# Mutating a minibinder against a bacterial STAS/SEC14 domain-containing protein

The surface this binder covers is mostly helical, with hydrophobic side chains set among charged and polar ones, and it extends onto loops and a proline-containing tail. It belongs to a bacterial STAS/SEC14 domain-containing protein, and the 91-residue minibinder meets it with its second and third helices.

Target sequence: MLGKLLLALYYSLKNNKFVKTENIMPTVQVKSNIELGLDEILNGISQLDTPELEQFLEQVSRLLARRKAQNLSKREAELLVRINQGIEAQKAERYRQLTDKLNEERITPEEHQELLSLIGHIETKDGERLEALIELAGLRRLALNELMGQLGLTPPGDAQN

Starting binder: MAEEFEEAFETVKRILAILVKKGDLKAAKRLNKIATREFRRIFQRLIDDSDDDDDNDFAIVVYFGFQPRLKRLFVFAEYEILQKKKKKKKK

Structure prediction before any mutation:
């Protein structure tokens, strides 16, 4: 039993093979709810002649290439978001405030413990960012320093401003 | 590679312990700036001296790992010096 999709394709190919360029007809697309298993698709494909099979394979290869490119692009975008997040803005501001209090000799014992805790949080966030940089470097087939140069990043501890 | 950073870190610790004992906050803050520059110079030299991408990537990872350690070291030391100054003023 031929599937409805494969039968429609078969008739389309047979009816259009001899006069291609000058016979432009309106077509009515028939939408049907056809459930095809892989075995049924392979059986239908085996009915194609060699040029038709080569064309089908080329179309499948293009579909696969597009899908792979989309998935890679999505992962790279996710990694770039992670690289740019940094620490929360409120914690970055608090770190600056407490560092200023230490430098101005007015930090309290409680604020000193908070500053140490913020340093620990910064360490955790820097580790997560570094992991994302390493993965992105691998996806782009770059050394980590080359990727950081392309992104305009400098190592931590180099912020003089 | 990591051994150069660790050696520099231990040297900073020894000098800073002396400065804490003396209560010399100005010298401790100067050492903080010097140590920050020295760790950057070690990192840059390791990058410049190597043509192996794996060695460069490892130097980046090690340099990142030492930055919070260095920050904590100086936060502890500067705070300890400040506490010594407050105790002297209450006399």
């Amino acid at each position: 039993m031929l599937g409805k999709l494969l039968l429609a394709l078969y008739y389309s190919l047979k009816n259009n093979k001899f006069v291609k360029t000058e016979n432009i007809m309106p077509t009515v697309q028939v939408k049907s709810n056809i459930e095809l298993g892989l075995d049924e698709i392979l059986n239908g494909i085996s009915q194609l002649d060699t040029p038709e099979l080569e064309q089908f394979l080329e179309q499948v290869s293009r579909l696969l290439a597009r899908r792979k490119a989309q998935n890679l692009s999505k992962r790279e975008a996710e990694l770039l978001v992670r690289i740019n997040q940094g620490i929360e803005a409120q914690k970055a501001e608090r770190y600056r405030q407490l560092t200023d209090k230490l430098n101005e000799e007015r930090i309290t014992p409680e604020e000193h413990q908070e500053l140490l805790s913020l340093i620990g949080h910064i360490e955790t966030k820097d580790g997560e960012r570094l992991e994302a940089l390493i993965e992105l470097a691998g996806l782009r087939r770059l050394a980590l320093n080359e990727l950081m140069g392309q992104l305009g990043l400098t190592p931590p501890g180099d912020a003089q401003n | 590679m990591a051994e150069e950073f660790e050696e520099a870190f231990e040297t900073v610790k020894r000098i800073l312990a002396i400065l804490v004992k003396k209560g010399d906050l100005k010298a401790a803050k100067r050492l903080n700036k010097i140590a920050t520059r020295e760790f950057r110079r070690i990192f840059q030299r390791l990058i410049d001296d190597s043509d192996d991408d794996d060695d460069n990537d490892f130097a980046i990872v090690v340099y990142f790992g030492f930055q919070p350690r260095l920050k904590r070291l100086f936060v502890f030391a500067e705070y300890e010096i400040l506490q010594k100054k407050k105790k002297k003023k209450k006399k």

All structures and binding effects here are model predictions, and experiments might show something different. Each variant is compared with the parent sequence, meaning the best design up to that point.

## R to W at position 72

Changing R to W at position 72 is predicted to weaken binding. In the parent sequence, this third-helix arginine lies against the target's I119 and forms a salt bridge with its E123. With tryptophan, the model cannot place the binder with confidence. Arginine offers a flexible hydrocarbon stem and a charged tip, which probably suit these neighbors better than a rigid, neutral ring system does. R72 stays.

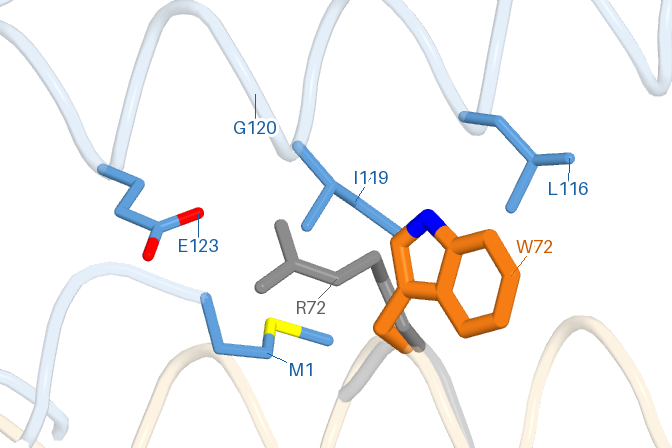
R to W at position 72 near target residues L116, I119, G120 and E123, with the old side chain in gray, the new one in orange and the target's residues in blue. Each close-up shows one of several predicted models, with close polar atoms joined by dashes; the text goes by what most predictions agree on, which may be fewer bonds.

## L to F at position 25

The mutation L to F at position 25 is predicted to boost binding greatly. The leucine, on the second helix, rests against the target's E105, while phenylalanine reaches both E105 and N103. A broad ring can cover the nonpolar parts of polar residues, which may explain the gain. Elsewhere, the binder's R40 stops packing against target D158, and its Y63 loses a hydrogen bond to the backbone of target P156. This variant becomes the parent sequence.

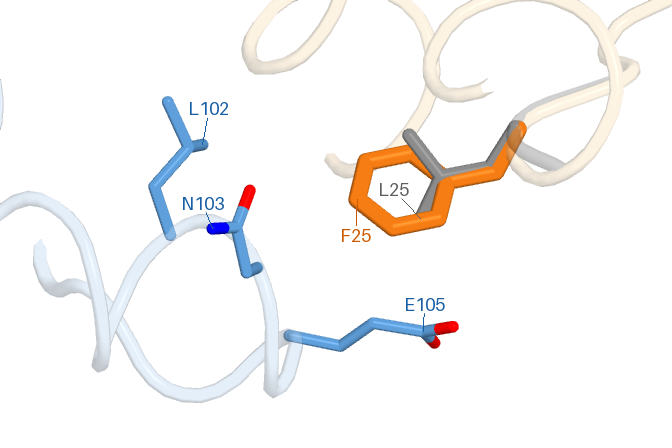
L to F at position 25 beside target residues L102, N103 and E105, with the old binder laid onto the new pose.

## I to T at position 60

The variant with I to T at position 60 outperforms its parent in silico. Isoleucine, on the third helix, packs against the target's L144, N145 and M148. Threonine keeps the L144 contact and hydrogen-bonds to N145. Around it, the binder's N56 gains a backbone hydrogen bond to N145, Y63 recovers its bond to target P156, and F64 packs against M148. Threonine is branched like isoleucine but smaller and has a hydroxyl, a plausible match for this partly polar patch. T60 is carried forward.

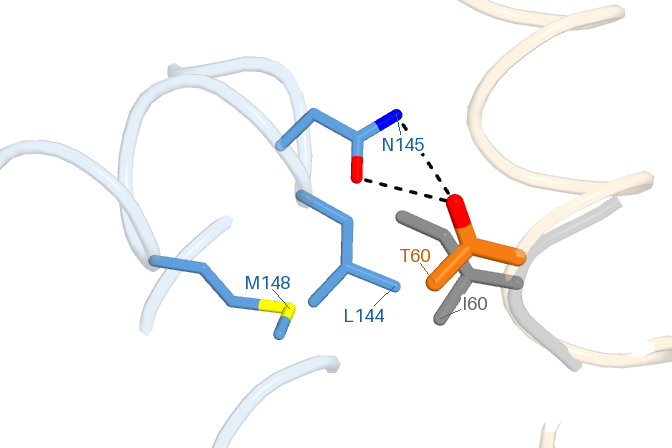
I to T at position 60, with target residues L144, N145 and M148.

## Y to T at position 79

Replacing Y with T at position 79 is predicted to diminish binding sharply. The tyrosine, late in the third helix, sits against the target's I107, P109 and H112. With threonine, no reliable arrangement of the complex emerges. Proline and histidine are both good partners for an aromatic ring, and a short side chain probably cannot fill the space beside them. The parent sequence keeps Y79.

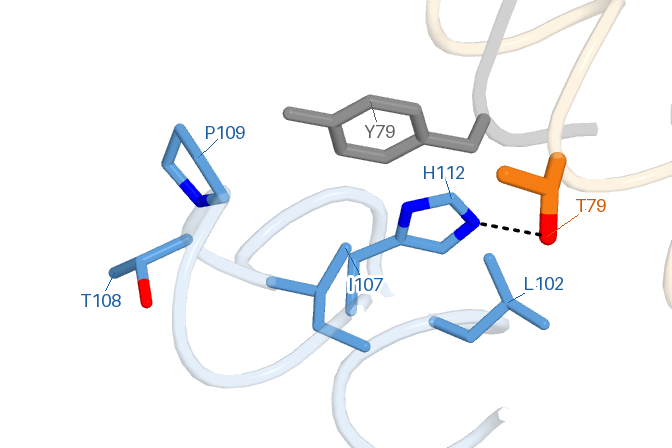
Y to T at position 79, with target residues L102, I107, T108, P109 and H112.

## F to Y at position 43 and N to K at position 56

Together, F to Y at position 43 and N to K at position 56 are predicted to strengthen binding. On the second helix, tyrosine packs against the target's P155 just as phenylalanine does. On the third, lysine only grazes target N145, and the backbone hydrogen bond made by N56 disappears. The binder's I47 gains contact with N145, but T60 loses its hydrogen bond to that residue, and D57 and F64 lose contact with target A143 and P155, respectively.

These contacts do not readily explain the gain. Adding a positive charge near the target's E146 could help, but neither mutation is tested alone. Both enter the parent sequence.

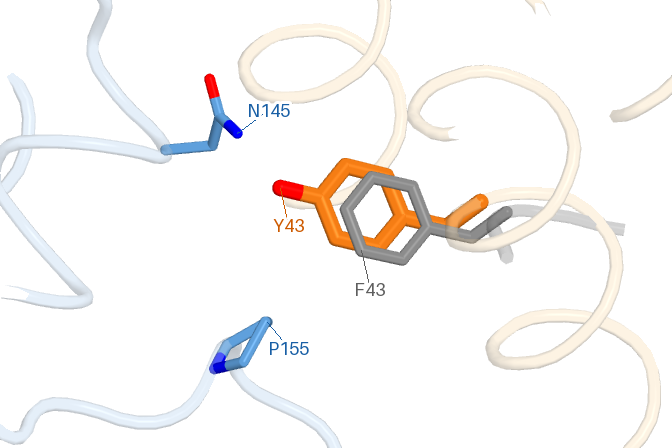
F to Y at position 43, with target residues N145 and P155.

## Q to L at position 67

With Q to L at position 67, the variant is inferior by the score. Both side chains pack against the target's P156 from the third helix, while farther away the binder's V61 loses contact with target L130. Leucine thus adds hydrophobicity without finding a new partner. Glutamine may be more comfortable beside the target's tail, although the local contacts leave the cause unclear. Q67 is retained.

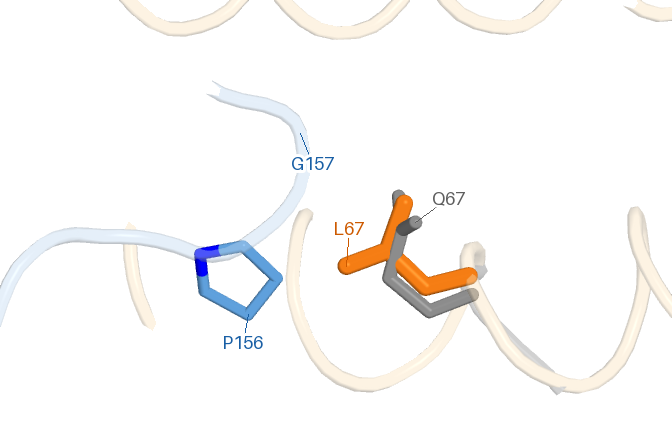
Q to L at position 67, next to target residues P156 and G157.

## V to S at position 61 and K to V at position 71

Combining V to S at position 61 with K to V at position 71 is predicted to weaken binding severely. Both sit on the third helix. V61 packs against the target's L130, whereas serine merely brushes L130 and I134. Valine at 71 preserves the lysine's contact with target I119, but the binder's R72 loses its own, and K29 loses a hydrogen bond to the backbone of target N103.

A small polar residue facing a hydrophobic patch is a plausible cause, though valine also favors helices less than lysine does. The effects cannot be separated, and neither mutation is kept.

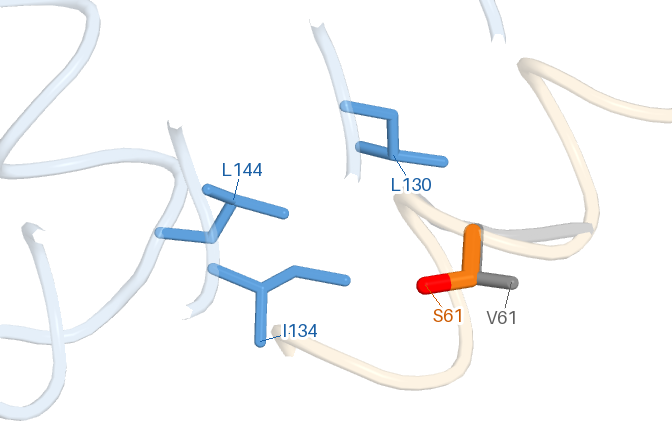
V to S at position 61, with target residues L130, I134 and L144.

## F to Q at position 76 and Y to F at position 79

The pair F to Q at position 76 and Y to F at position 79 leaves predicted binding about the same. F76, on the third helix, touches the target's H112 and L116, and glutamine keeps only L116. Phenylalanine at 79 preserves the tyrosine's contacts with target I107, P109 and H112 and adds T108. Set beside the threonine variant, this suggests that the ring at 79 matters more than the hydroxyl, although a gain at one position could mask a loss at the other. The parent sequence is unchanged.

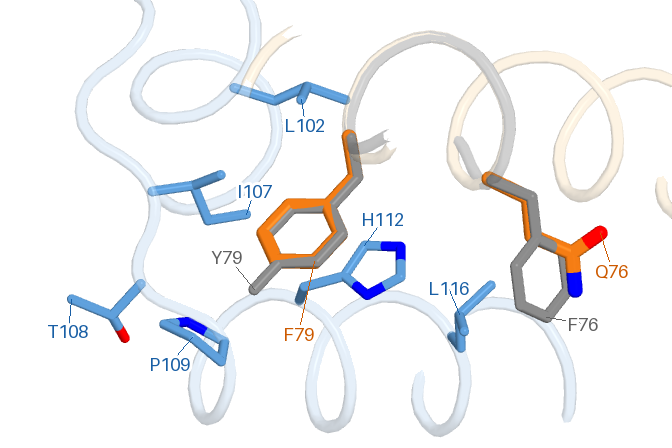
F to Q at position 76 and Y to F at position 79, with target residues L102, I107, P109, H112 and L116.

## Y to E at position 63 and L to F at position 82

The variant carrying Y to E at position 63 and L to F at position 82 underperforms by a wide margin in silico. Y63, on the third helix, packs against the target's P155 and P156 and hydrogen-bonds to the P156 backbone. Glutamate keeps only the P155 contact. Farther along the helix, phenylalanine at 82 adds target I107 to the leucine's contact with E105, but the binder's Y79 loses target P109. The binder's R40 also trades packing on P155 for hydrogen bonds to the backbone of both tail prolines.

Glutamate has no ring to lay against proline and normally cannot donate a hydrogen bond, while the larger residue at 82 may crowd Y79. Either could contribute, and both mutations are dropped.

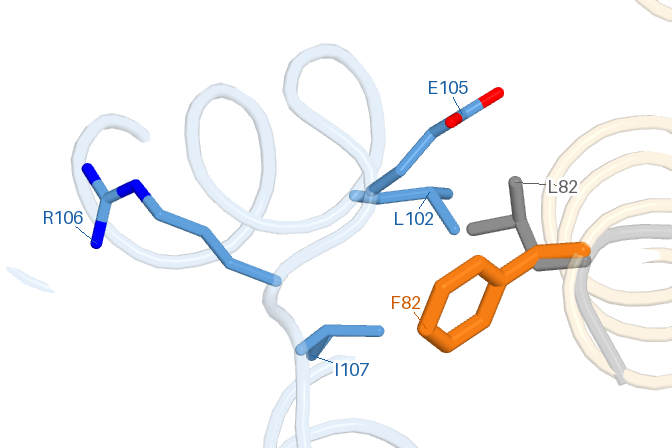
L to F at position 82, with target residues L102, E105, R106 and I107.

## R to K at position 37

Exchanging R for K at position 37 makes no appreciable difference by the score. Neither side chain makes a lasting contact with the target from this second-helix position. The swap also preserves the positive charge, so there is little reason to expect an effect. R37 remains.

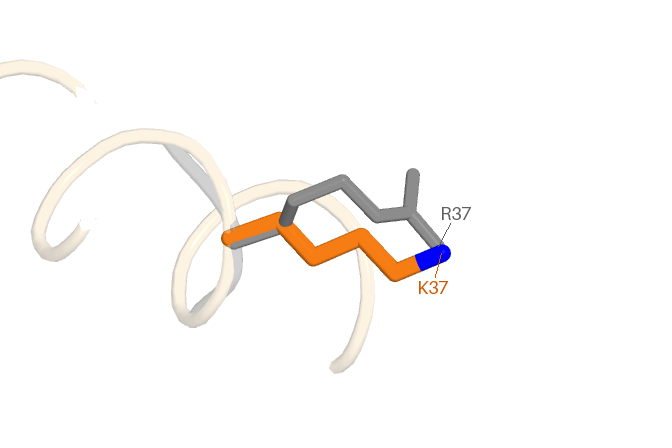
R to K at position 37, with no target residue close enough to be drawn.

## F to R at position 25 and R to K at position 72

Introducing F to R at position 25 along with R to K at position 72 is predicted to diminish binding. Arginine at 25 gives up the ring's packing against the target's N103, but hydrogen-bonds to that residue's backbone, still touches E105 and forms a salt bridge with it. Lysine at 72 keeps both the contact with target I119 and the salt bridge to E123. Meanwhile, the binder's K29 shifts its hydrogen bond from the backbone of N103 to the side chain, and V75 loses a backbone hydrogen bond to target H112.

Polar groups must shed water to pair up, so the new bonds may not repay the loss of the ring. Lysine could also share the responsibility. The parent sequence keeps F25 and R72.

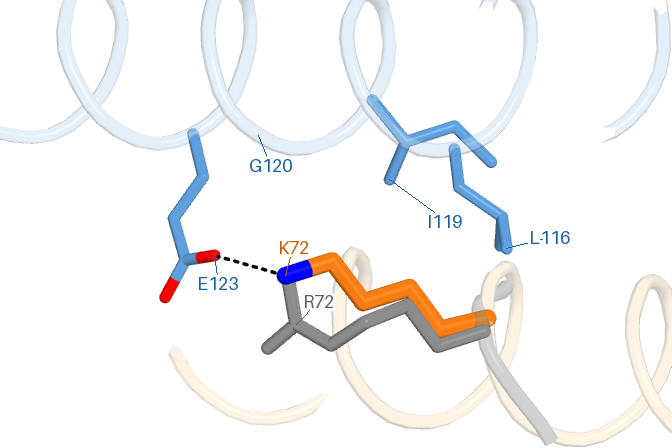
R to K at position 72, with target residues L116, I119, G120 and E123.

## F to L at position 64

With F to L at position 64, the variant performs on a par with its parent in silico. Phenylalanine, on the third helix, touches the target's L130, M148 and P156, and leucine exchanges M148 for P155. The binder's K56 and D57 gain hydrogen bonds with target N145, while R40, I47 and Q67 lose packing contacts. The changes appear to balance, suggesting that either hydrophobic side chain can serve here. F64 stays.

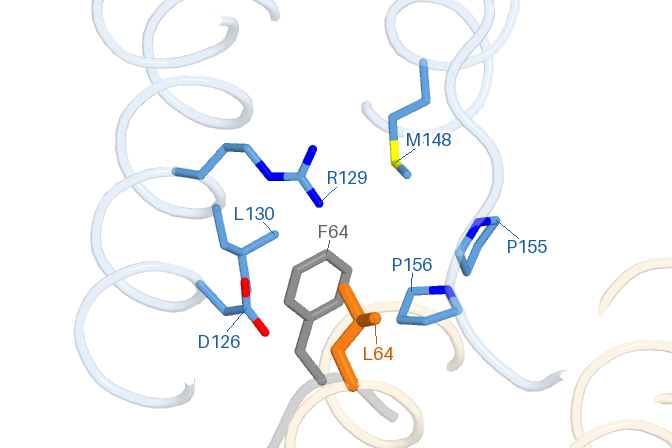
F to L at position 64, with target residues L130, M148, P155 and P156.

## D to I at position 53 and F to A at position 58

The variant with D to I at position 53 and F to A at position 58 is superior by the score. D53, at the start of the third helix, packs against the target's A143 but holds a negative charge close to its E146. Isoleucine keeps the packing without the like charge. At 58, neither residue touches the target consistently. The binder's K56 gains contact with A143, while R40 and Y63 lose contact with target P155.

Relief of charge repulsion is the most evident explanation, but removing the ring at 58 could act indirectly through the binder's own structure. Both mutations are carried forward.

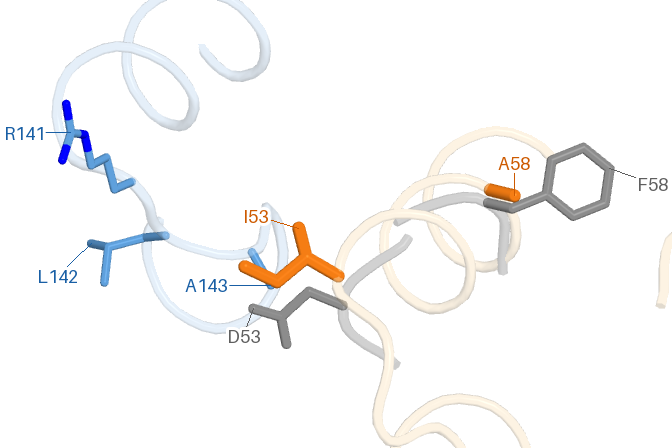
D to I at position 53 and F to A at position 58, with target residues R141, L142 and A143.

## D to N at position 57 and Y to F at position 79

Pairing D to N at position 57 with Y to F at position 79 leaves the predicted strength of binding essentially unchanged. Like aspartate, asparagine on the third helix packs against the target's L144 and hydrogen-bonds to its backbone, so this interaction does not seem to need a charge. Phenylalanine at 79 again keeps the tyrosine's partners and adds target T108. Neither mutation is adopted.

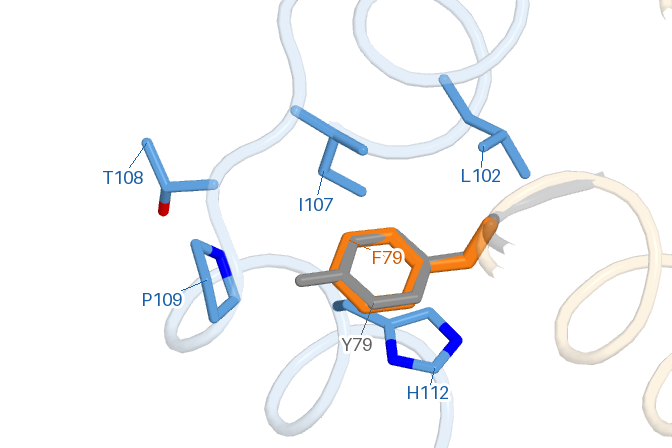
Y to F at position 79, with target residues L102, I107, T108, P109 and H112.

## K to R at position 33 and V to F at position 75

The combination of K to R at position 33 and V to F at position 75 underperforms in silico. K33, on the second helix, only skims the target's Q160 and N161, and arginine has no stable partner. V75, on the third, nestles among target L102, L115, L116 and I119. Phenylalanine reaches Y95 but loses L116, while keeping the other contacts and the backbone hydrogen bond to H112. The binder's K29 gains a hydrogen bond to target N103, and R40 a salt bridge to D158.

The ring may be too bulky for a hollow that valine already fits, though the mutation at 33 cannot be ruled out as a cause. The parent sequence stands.

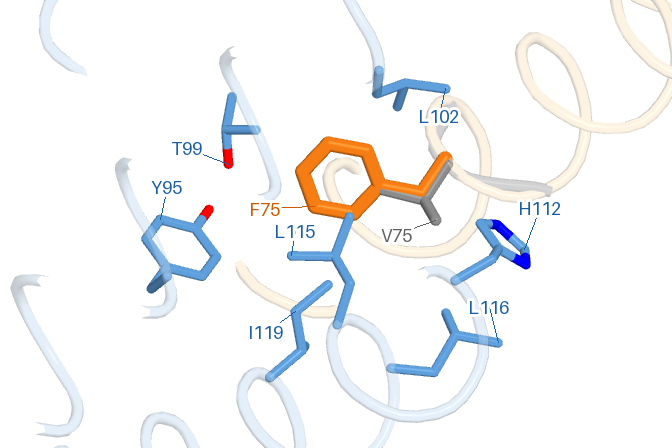
V to F at position 75, with target residues Y95, L102, H112, L115, L116 and I119.

## The final design

The best design carries L to F at position 25, F to Y at 43, D to I at 53, N to K at 56, F to A at 58 and I to T at 60. It is predicted to bind far more strongly than the starting binder, and its interface is modelled with confidence.

Final binder: MAEEFEEAFETVKRILAILVKKGDFKAAKRLNKIATREFRRIYQRLIDDSDDIDDKDAATVVYFGFQPRLKRLFVFAEYEILQKKKKKKKK

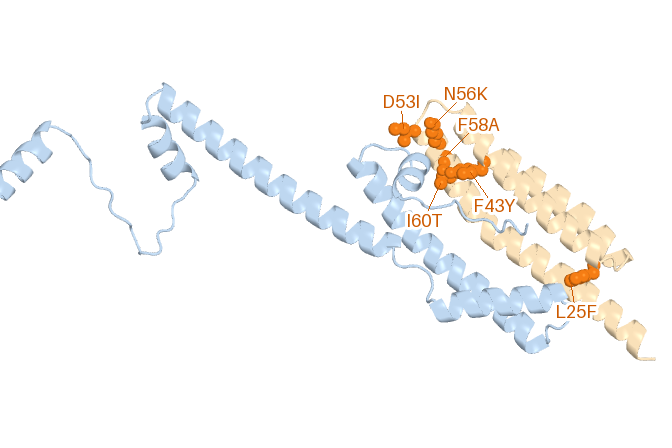
The whole final complex, with the target in pale blue, the binder in pale orange and the side chains that differ from the start as orange spheres.

## What this target wants from a binder

The predictions favor a long helix that follows the target's hydrophobic patches, supported by a neighboring helix. The clearest preferences are for phenylalanine at binder position 25, over target N103 and E105, and an aromatic ring at 79, against target I107, P109 and H112. At 72 they favor arginine, spanning target I119 and E123. Threonine is preferred to isoleucine at 60, even though its hydrogen bond does not survive into the final design, and glutamine to leucine at 67. Position 64 accepts phenylalanine or leucine.

Paired mutations give more tentative support to valine at 61 against target L130, tyrosine at 63 against target P156, and valine at 75 among the target's leucines. Near target A143 and E146, they favor a nonpolar residue at 53 and lysine at 56, which forms a salt bridge with E146 in the final model.

The predictions argue against a short side chain at 79 and tryptophan at 72 and, less firmly, against serine at 61, extra bulk at 75 and negative charge at 53 or 63. They also caution against judging a mutation by its new polar bonds alone, since several variants gain such bonds and still underperform in silico.